# Side-chain chemistry at an antibody interface with a DUF2835 protein

A surface that mixes arginine and lysine with tyrosine rings and small nonpolar groups asks a binder to accommodate charge, hydrogen bonding and hydrophobic contact within a small area. The site considered here, on a DUF2835 domain-containing protein from Shewanella, poses this problem to an antibody Fv. All structures and binding effects described are computed, and none is measured.

Target sequence: MEFYFSLRVSYDDFLPYYQGTVSKVLVKDAQGRELLINGRYFRPFVNSLGVNGNFKLSLDGQGNFVLLELV

Starting Fv: VH: EVQLVQSGAEVKKPGASVKVSCKASGYSITDGLSHWVRQAPGQGLEWIGGIFVGIGKSFYRRKFQGRVTMTADTSTSTVYMELSSLRSEDTAVYYCARESIAVLSMIYWGQGTLVTVSS VL: DVQVTQSPSSLSASVGDRVTITCRSSESSDDDDDDDFLSWYLHKPGKAPQLLIYEASKRASGVPDRFSGSGSGTDFTLTISSLQPEDFATYYCQQDYSNTFTFGQGTKVEIK

Predicted structure:
Amino acid sequence: MEFYFSLRVSYDDFLPYYQGTVSKVLVKDAQGRELLINGRYFRPFVNSLGVNGNFKLSLDGQGNFVLLELV
Amino acid sequence: EVQLVQSGAEVKKPGASVKVSCKASGYSITDGLSHWVRQAPGQGLEWIGGIFVGIGKSFYRRKFQGRVTMTADTSTSTVYMELSSLRSEDTAVYYCARESIAVLSMIYWGQGTLVTVSS
Amino acid sequence: DVQVTQSPSSLSASVGDRVTITCRSSESSDDDDDDDFLSWYLHKPGKAPQLLIYEASKRASGVPDRFSGSGSGTDFTLTISSLQPEDFATYYCQQDYSNTFTFGQGTKVEIK
């Protein structure tokens, strides 16, 4: 199961996820499907500008995280 | 292939500092968290801290706060850990480690660097 | 600081035995109920540690299926269903909580 979404979040806006005060990021694809994803999964993609890009999220048949990729 | 290659063994006197390097290949060090972990003789694994190179932020175990600094040089794909005010208790093998995009745990490890602190 | 305690500190076992190691954390590895960022490592003298289990129950690539992880919240278990000669090592759990990574004290698995 795959979700495609864009995210543009500054470093300061993403900071609560690094500090653990907010655990989940709400993402929405082009079809309006919404998903809460643990902010830790964005850790590989963070830079001084925050988290910015187009992403592909892959889940298994039970909705568990498999992979997050920039596309 | 992801590889982490660390600098060679060091012998230091109490009160000195040591800087251990960890050169990465097969991935960008700006992607995700790089860790430093040590094991003193007869002891377990101990996390020292980590660096998010891409944002220039470091997180240290409270025990090491004030004595440890983690830095990076993106042009050489190298992460560094410097530990100051060395004591005999700091004698250990020091490892660098890092996560992958699919596995947010320490899946890749360097070969380790022995640091010996003796008078 | 998060406290992570393993039990037992050491054990003796024979090839073919079922081995169970427990890990208790003073904090949950996650603020919501769905995700547990608890890992298990194998460590042998003179070698780098090797990741076995991540996210409480997921096996890392190349790890044999005799290794399994379970538990949630503050209580976690590593099970080796049938101990093999290469499994004599020290095992560590490690919690990822609020950008702090805490290892348990280790469990040494020795040949009986």

The prefixes H: and L: mark the binder's heavy and light chains, and unprefixed residues belong to the target. Numbering is sequential along each chain. Each candidate is built on, and compared with, the best design so far, called the reference.

## 1. H:G54I/L:N99F

This candidate is predicted to bind worse and is set aside. In the reference, H:G54 lightly brushes V46, N47 and S48, while L:N99 rests against Y18. Neither larger side chain can be placed reliably, so the contacts leave the loss unexplained.

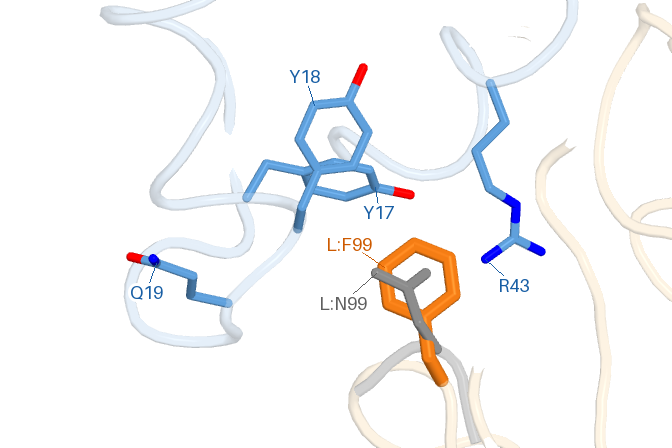
L:N99F near Y17, Y18, Q19 and R43, with the old side chain gray, the new one orange and target residues blue. Dashes in these pictures mark polar contacts in a single prediction; the text follows the consensus of the predictions, so the two can differ.

## 2. H:D31R/H:G54R

Predicted binding is essentially unchanged, and the reference stands. H:R31 only grazes P44, as the aspartate does. H:R54 settles against N47 and, elsewhere, L:D35 meets N38, without evident net benefit.

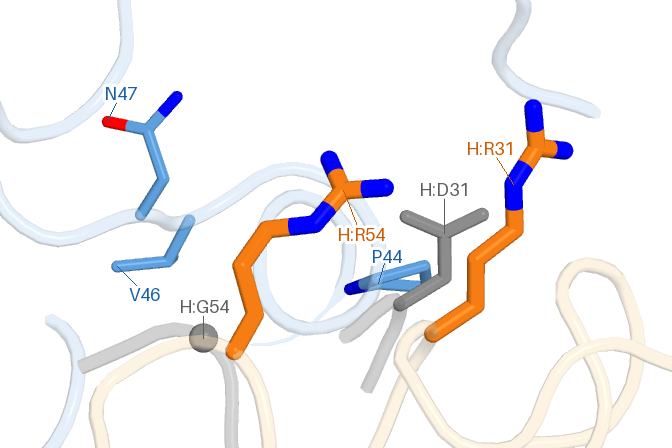
H:D31R/H:G54R with P44, V46 and N47.

## 3. L:S98Q

The replacement is computed to be neutral and is not kept. Glutamine extends serine's marginal contact with Q19 and R40 to T21. Elsewhere, a new hydrogen bond from L:D30 to S23 may be offset by H:I101 leaving P44.

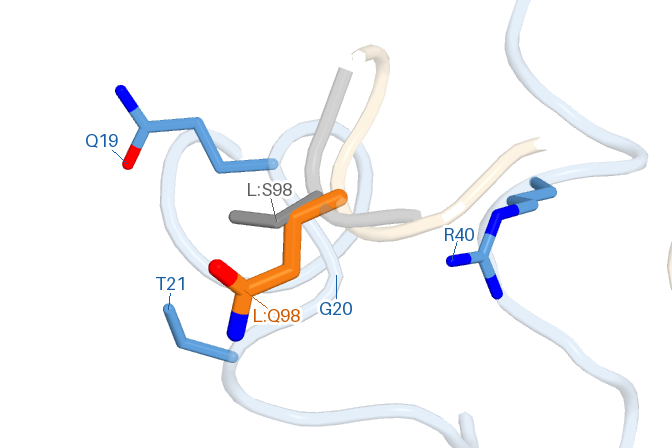
L:S98Q beside Q19, G20, T21 and R40.

## 4. H:I55Y

This candidate comes out about level in the prediction, so isoleucine stays. Tyrosine preserves the contacts with Y11, V46 and N47 and hydrogen-bonds to Y18, while L:N99 gains a bond to R43. However, H:K57 parts from Y11 and H:I101 from P44, suggesting an even exchange.

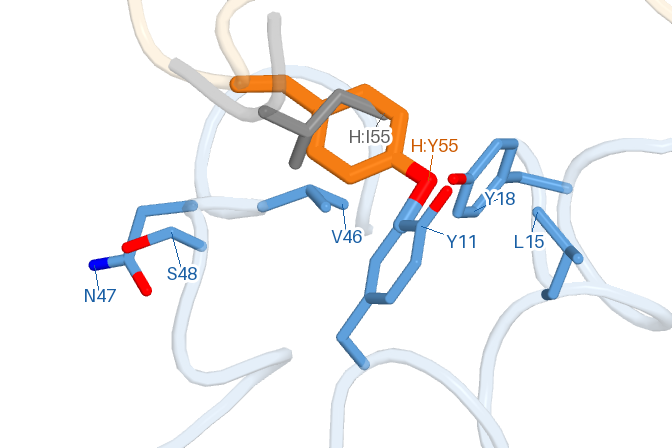
H:I55Y among Y11, Y18, V46 and N47.

## 5. L:D31L

Predicted binding is stronger, and the candidate becomes the reference. The aspartate, in the acidic CDR-L1 loop, scarcely reaches G20, whereas leucine lies against T21. A nonpolar side chain probably suits this uncharged target loop because it can cover threonine's methyl group without the cost of stripping water from a carboxylate.

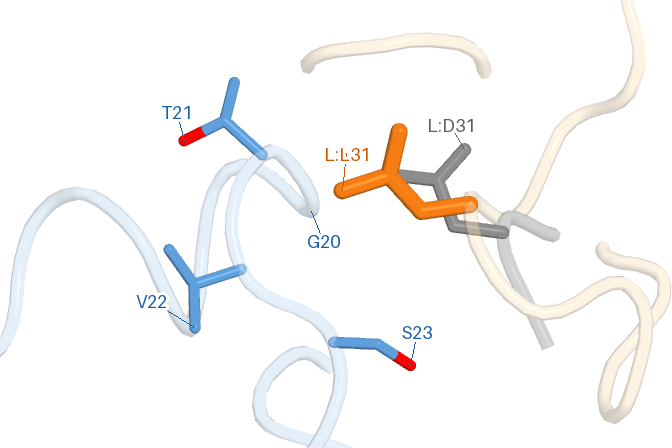
L:D31L alongside G20, T21, V22 and S23.

## 6. H:D31R/H:F52M

The pair is computed to be favorable and is carried forward. H:R31 remains peripheral, skimming F45 and L70 as well as P44. Methionine keeps phenylalanine's contacts with Y18 and R43, and H:L33 now also meets R43. A flexible side chain may let the heavy chain fit more closely around this arginine. H:D31R also occurs in the neutral candidate 2, but neither replacement is tested alone, so the gain belongs to the pair.

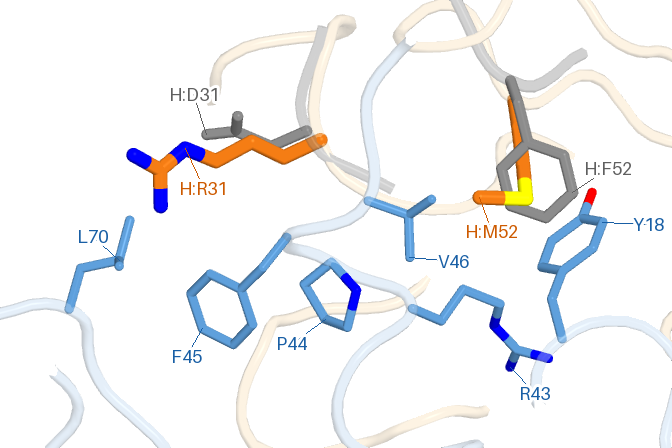
H:D31R/H:F52M with Y18, R43, P44, F45 and L70.

## 7. L:Y97N/L:S98G

This candidate comes out ahead in the prediction and is adopted as the reference. L:Y97 has no persistent target contact, and L:S98 hydrogen-bonds to the Q19 backbone. Afterwards that bond is absent, both new residues lightly touch R40, and the glycine also grazes R43. These contacts do not explain the gain, although smaller residues might ease the fit of CDR-L3.

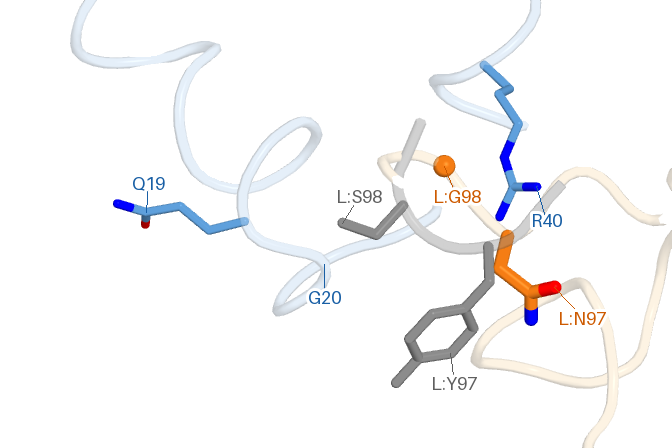
L:Y97N/L:S98G near Q19, G20 and R40.

## 8. L:F37Y

Predicted binding is greatly reduced, and phenylalanine is retained. Both rings sit against N38, R40 and Y41, and tyrosine adds a hydrogen bond to Y41. Although H:K57 gains contact with Y18, the H:G54–S48 and L:S29–R40 hydrogen bonds disappear, as does contact between L:L31 and V22. Accommodating one hydroxyl apparently shifts both chains, at a cost well above the value of its bond.

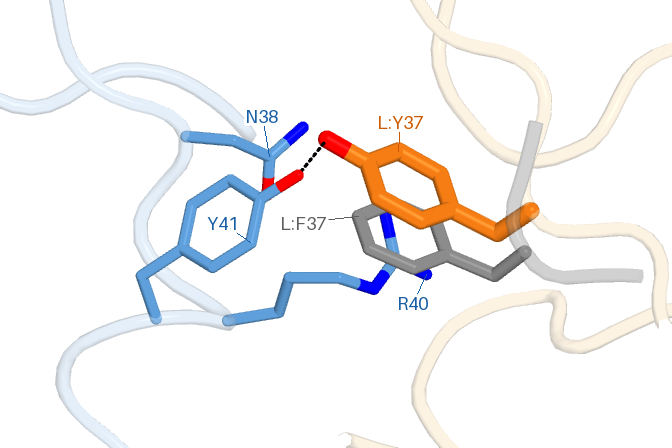
L:F37Y with N38, R40 and Y41.

## 9. L:D32Y/L:F101W

The pair comes out behind in the prediction and is dropped. L:D32 forms a salt bridge with K24 and a hydrogen bond with S23, whereas tyrosine merely brushes S23. Either ring at L:101 only skims R43. L:L31 also loses T21 and V22, and H:I101 loses P44. Removing the charge pair is a plausible cause, though tryptophan's bulk may contribute.

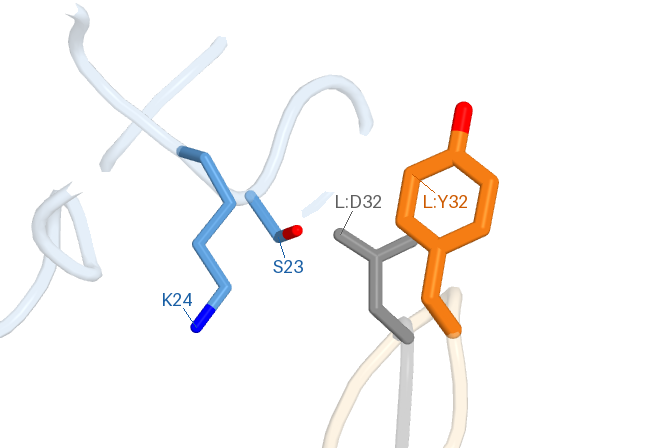
L:D32Y beside S23 and K24.

## 10. L:F37R/L:N99Y

This candidate is predicted to bind far worse and is discarded. Arginine gives up the ring's contacts with N38 and Y41 and brings positive charge close to R40, where repulsion is likely. L:S29 and L:D96 lose their backbone hydrogen bonds to R40, and L:D32 its bond to S23. L:Y99 engages Y18 and Q19 more fully than asparagine, bonding to the Q19 backbone, but any benefit is outweighed.

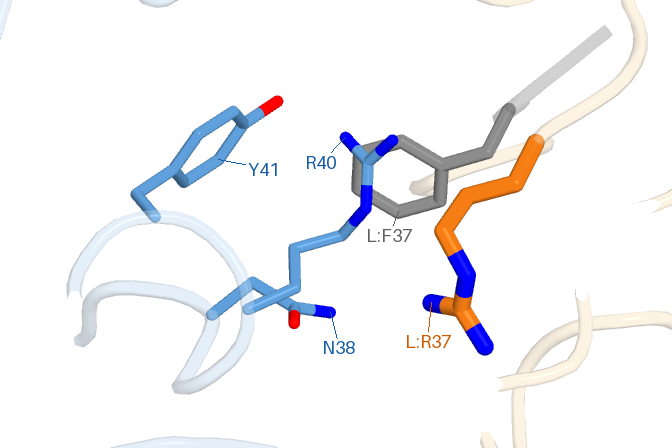
L:F37R near N38, R40 and Y41.

## 11. H:S100G

Predicted binding is about the same, and serine remains. Either residue makes only glancing contact with P44, suggesting that this CDR-H3 hydroxyl contributes little.

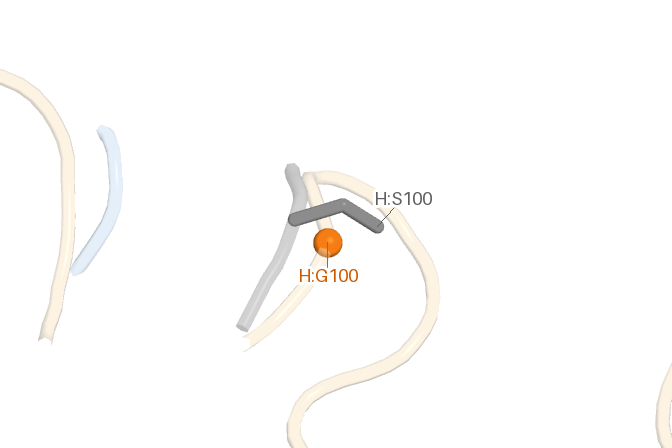
H:S100G, with no target residue close enough to be drawn.

## 12. L:D32S/L:D34I

These replacements are computed to be unfavorable and are not adopted. Both aspartates form salt bridges with K24, and L:D32 also bonds to S23. Neither new residue holds a lasting contact, and L:L31 slips from V22. Charge pairing with K24 probably helps secure this stretch of CDR-L1.

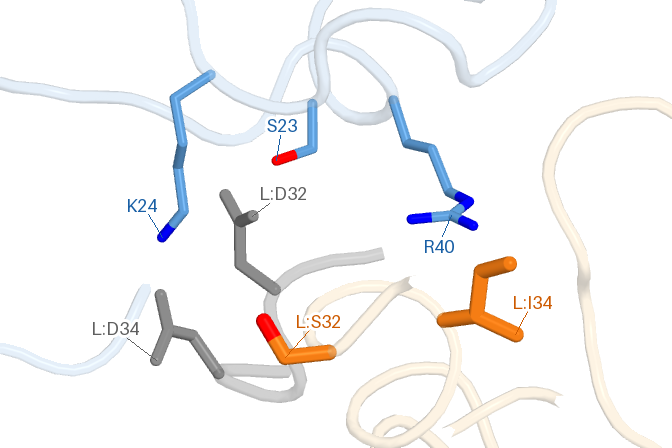
L:D32S/L:D34I with S23, K24 and R40.

## 13. H:L104I/L:F101L

Predicted binding is weaker, leaving the reference in place. H:L104 spans R40, Y41 and P44, while isoleucine retains only P44. L:L101 loses phenylalanine's faint contact with R43, and H:I101 leaves P44, although H:M52 gains V46. Isoleucine branches nearer the backbone and may fit this helical surface less well, but its effect is not isolated.

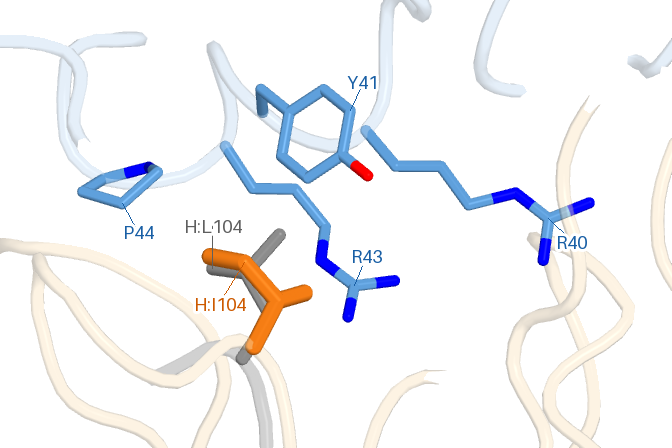
H:L104I among R40, Y41, R43 and P44.

## 14. H:G54V/L:L31N

The candidate falls behind in the prediction and is not retained. Valine contacts N47 but lacks glycine's backbone-to-backbone hydrogen bond with S48, and V46 exchanges H:I55 for H:M52 as a partner. Asparagine trades leucine's coverage of T21, V22 and S23 for hydrogen bonds to the G20 and T21 backbone, which may do little more than replace bonds to water. Either change could account for the loss.

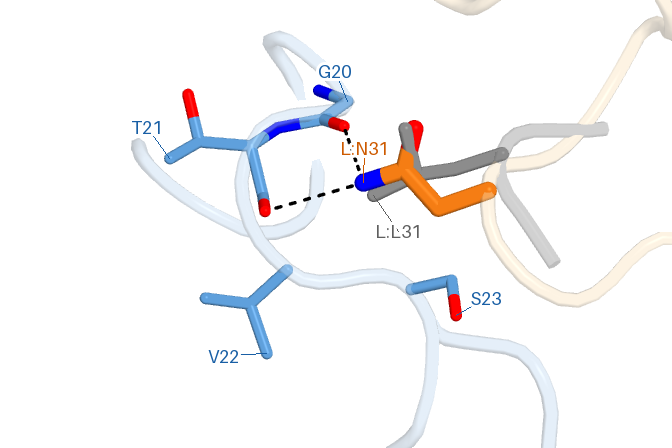
L:L31N alongside G20, T21, V22 and S23.

## 15. L:F37N/L:D96P

The pair is computed to be strongly unfavorable and is rejected. Asparagine keeps only R40 of the ring's partners. Proline makes no stable contact, forfeiting aspartate's salt bridges with R40 and R43 and its backbone hydrogen bond to R40. The L:S29–R40 and L:D30–N38 bonds also vanish, along with contact between H:M52 and Y18. Losing both nonpolar cover and countercharge around R40 probably underlies the large decline.

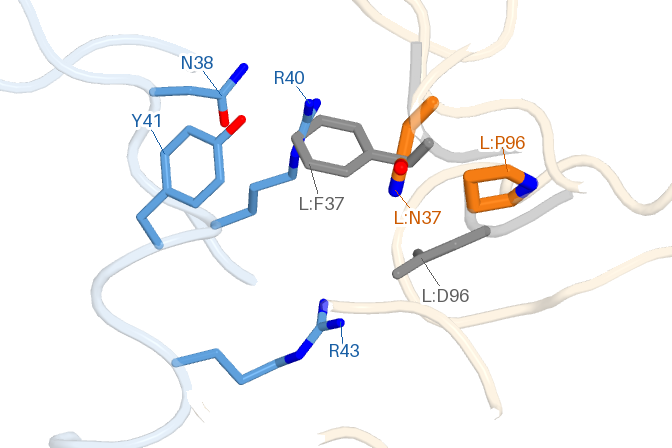
L:F37N/L:D96P with N38, R40, Y41 and R43.

## 16. L:D35Q

Predicted binding is effectively unchanged, so aspartate is kept. Glutamine stays against N38 but exchanges the K24 salt bridge and N38 hydrogen bond for a bond to Y41. The charge may be dispensable because L:D32 and L:D34 still pair with K24.

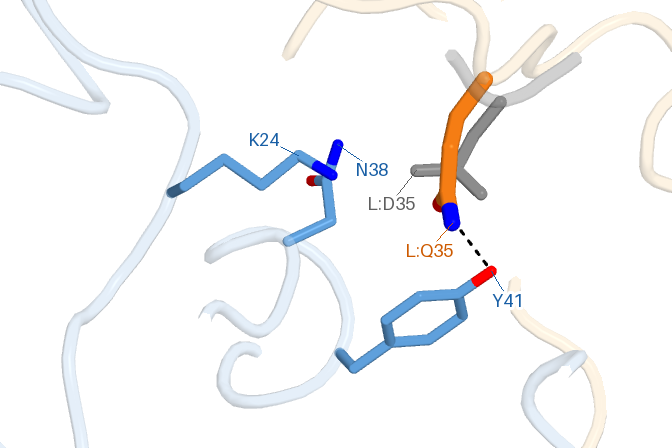
L:D35Q near K24, N38 and Y41.

## The resulting design and the preferences of the site

The best design is candidate 7, which carries H:D31R/H:F52M/L:D31L/L:Y97N/L:S98G. It is predicted to bind far better than the starting Fv, with moderate confidence in the modelled interface.

Final Fv: VH: EVQLVQSGAEVKKPGASVKVSCKASGYSITRGLSHWVRQAPGQGLEWIGGIMVGIGKSFYRRKFQGRVTMTADTSTSTVYMELSSLRSEDTAVYYCARESIAVLSMIYWGQGTLVTVSS VL: DVQVTQSPSSLSASVGDRVTITCRSSESSDLDDDDDFLSWYLHKPGKAPQLLIYEASKRASGVPDRFSGSGSGTDFTLTISSLQPEDFATYYCQQDNGNTFTFGQGTKVEIK

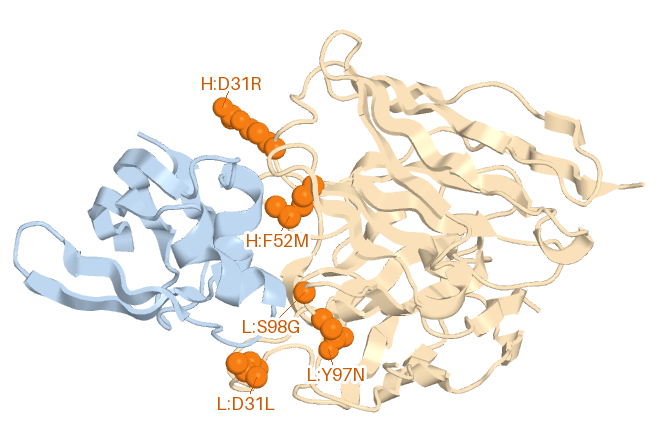
The final complex, with the target pale blue, the binder pale orange and side chains that differ from the start as orange spheres.

The predictions favor nonpolar cover of the R40–P44 surface, combined with acidic partners for its arginines. Phenylalanine at L:37 and leucine at H:104 provide the cover, while L:D96 pairs with R40 and R43, and H:E99 with R43. Every candidate altering L:F37 is predicted to bind far worse, even when only a hydroxyl is added.

On one flank, the predictions favor leucine at L:31 against T21–S23 and aspartates at L:32 and L:34 facing K24, while L:35 tolerates glutamine. On the other, H:55 accepts isoleucine or tyrosine. Methionine at H:52 with arginine at H:31, and small residues at L:97 and L:98, are supported only as pairs. Glycine is the cautious choice at H:54, where arginine appears in a neutral candidate and β-branched residues in unfavorable ones, always alongside another replacement.

The predictions argue against placing positive charge beside R40, removing its acidic partner, or pursuing an extra hydrogen bond at the expense of established packing.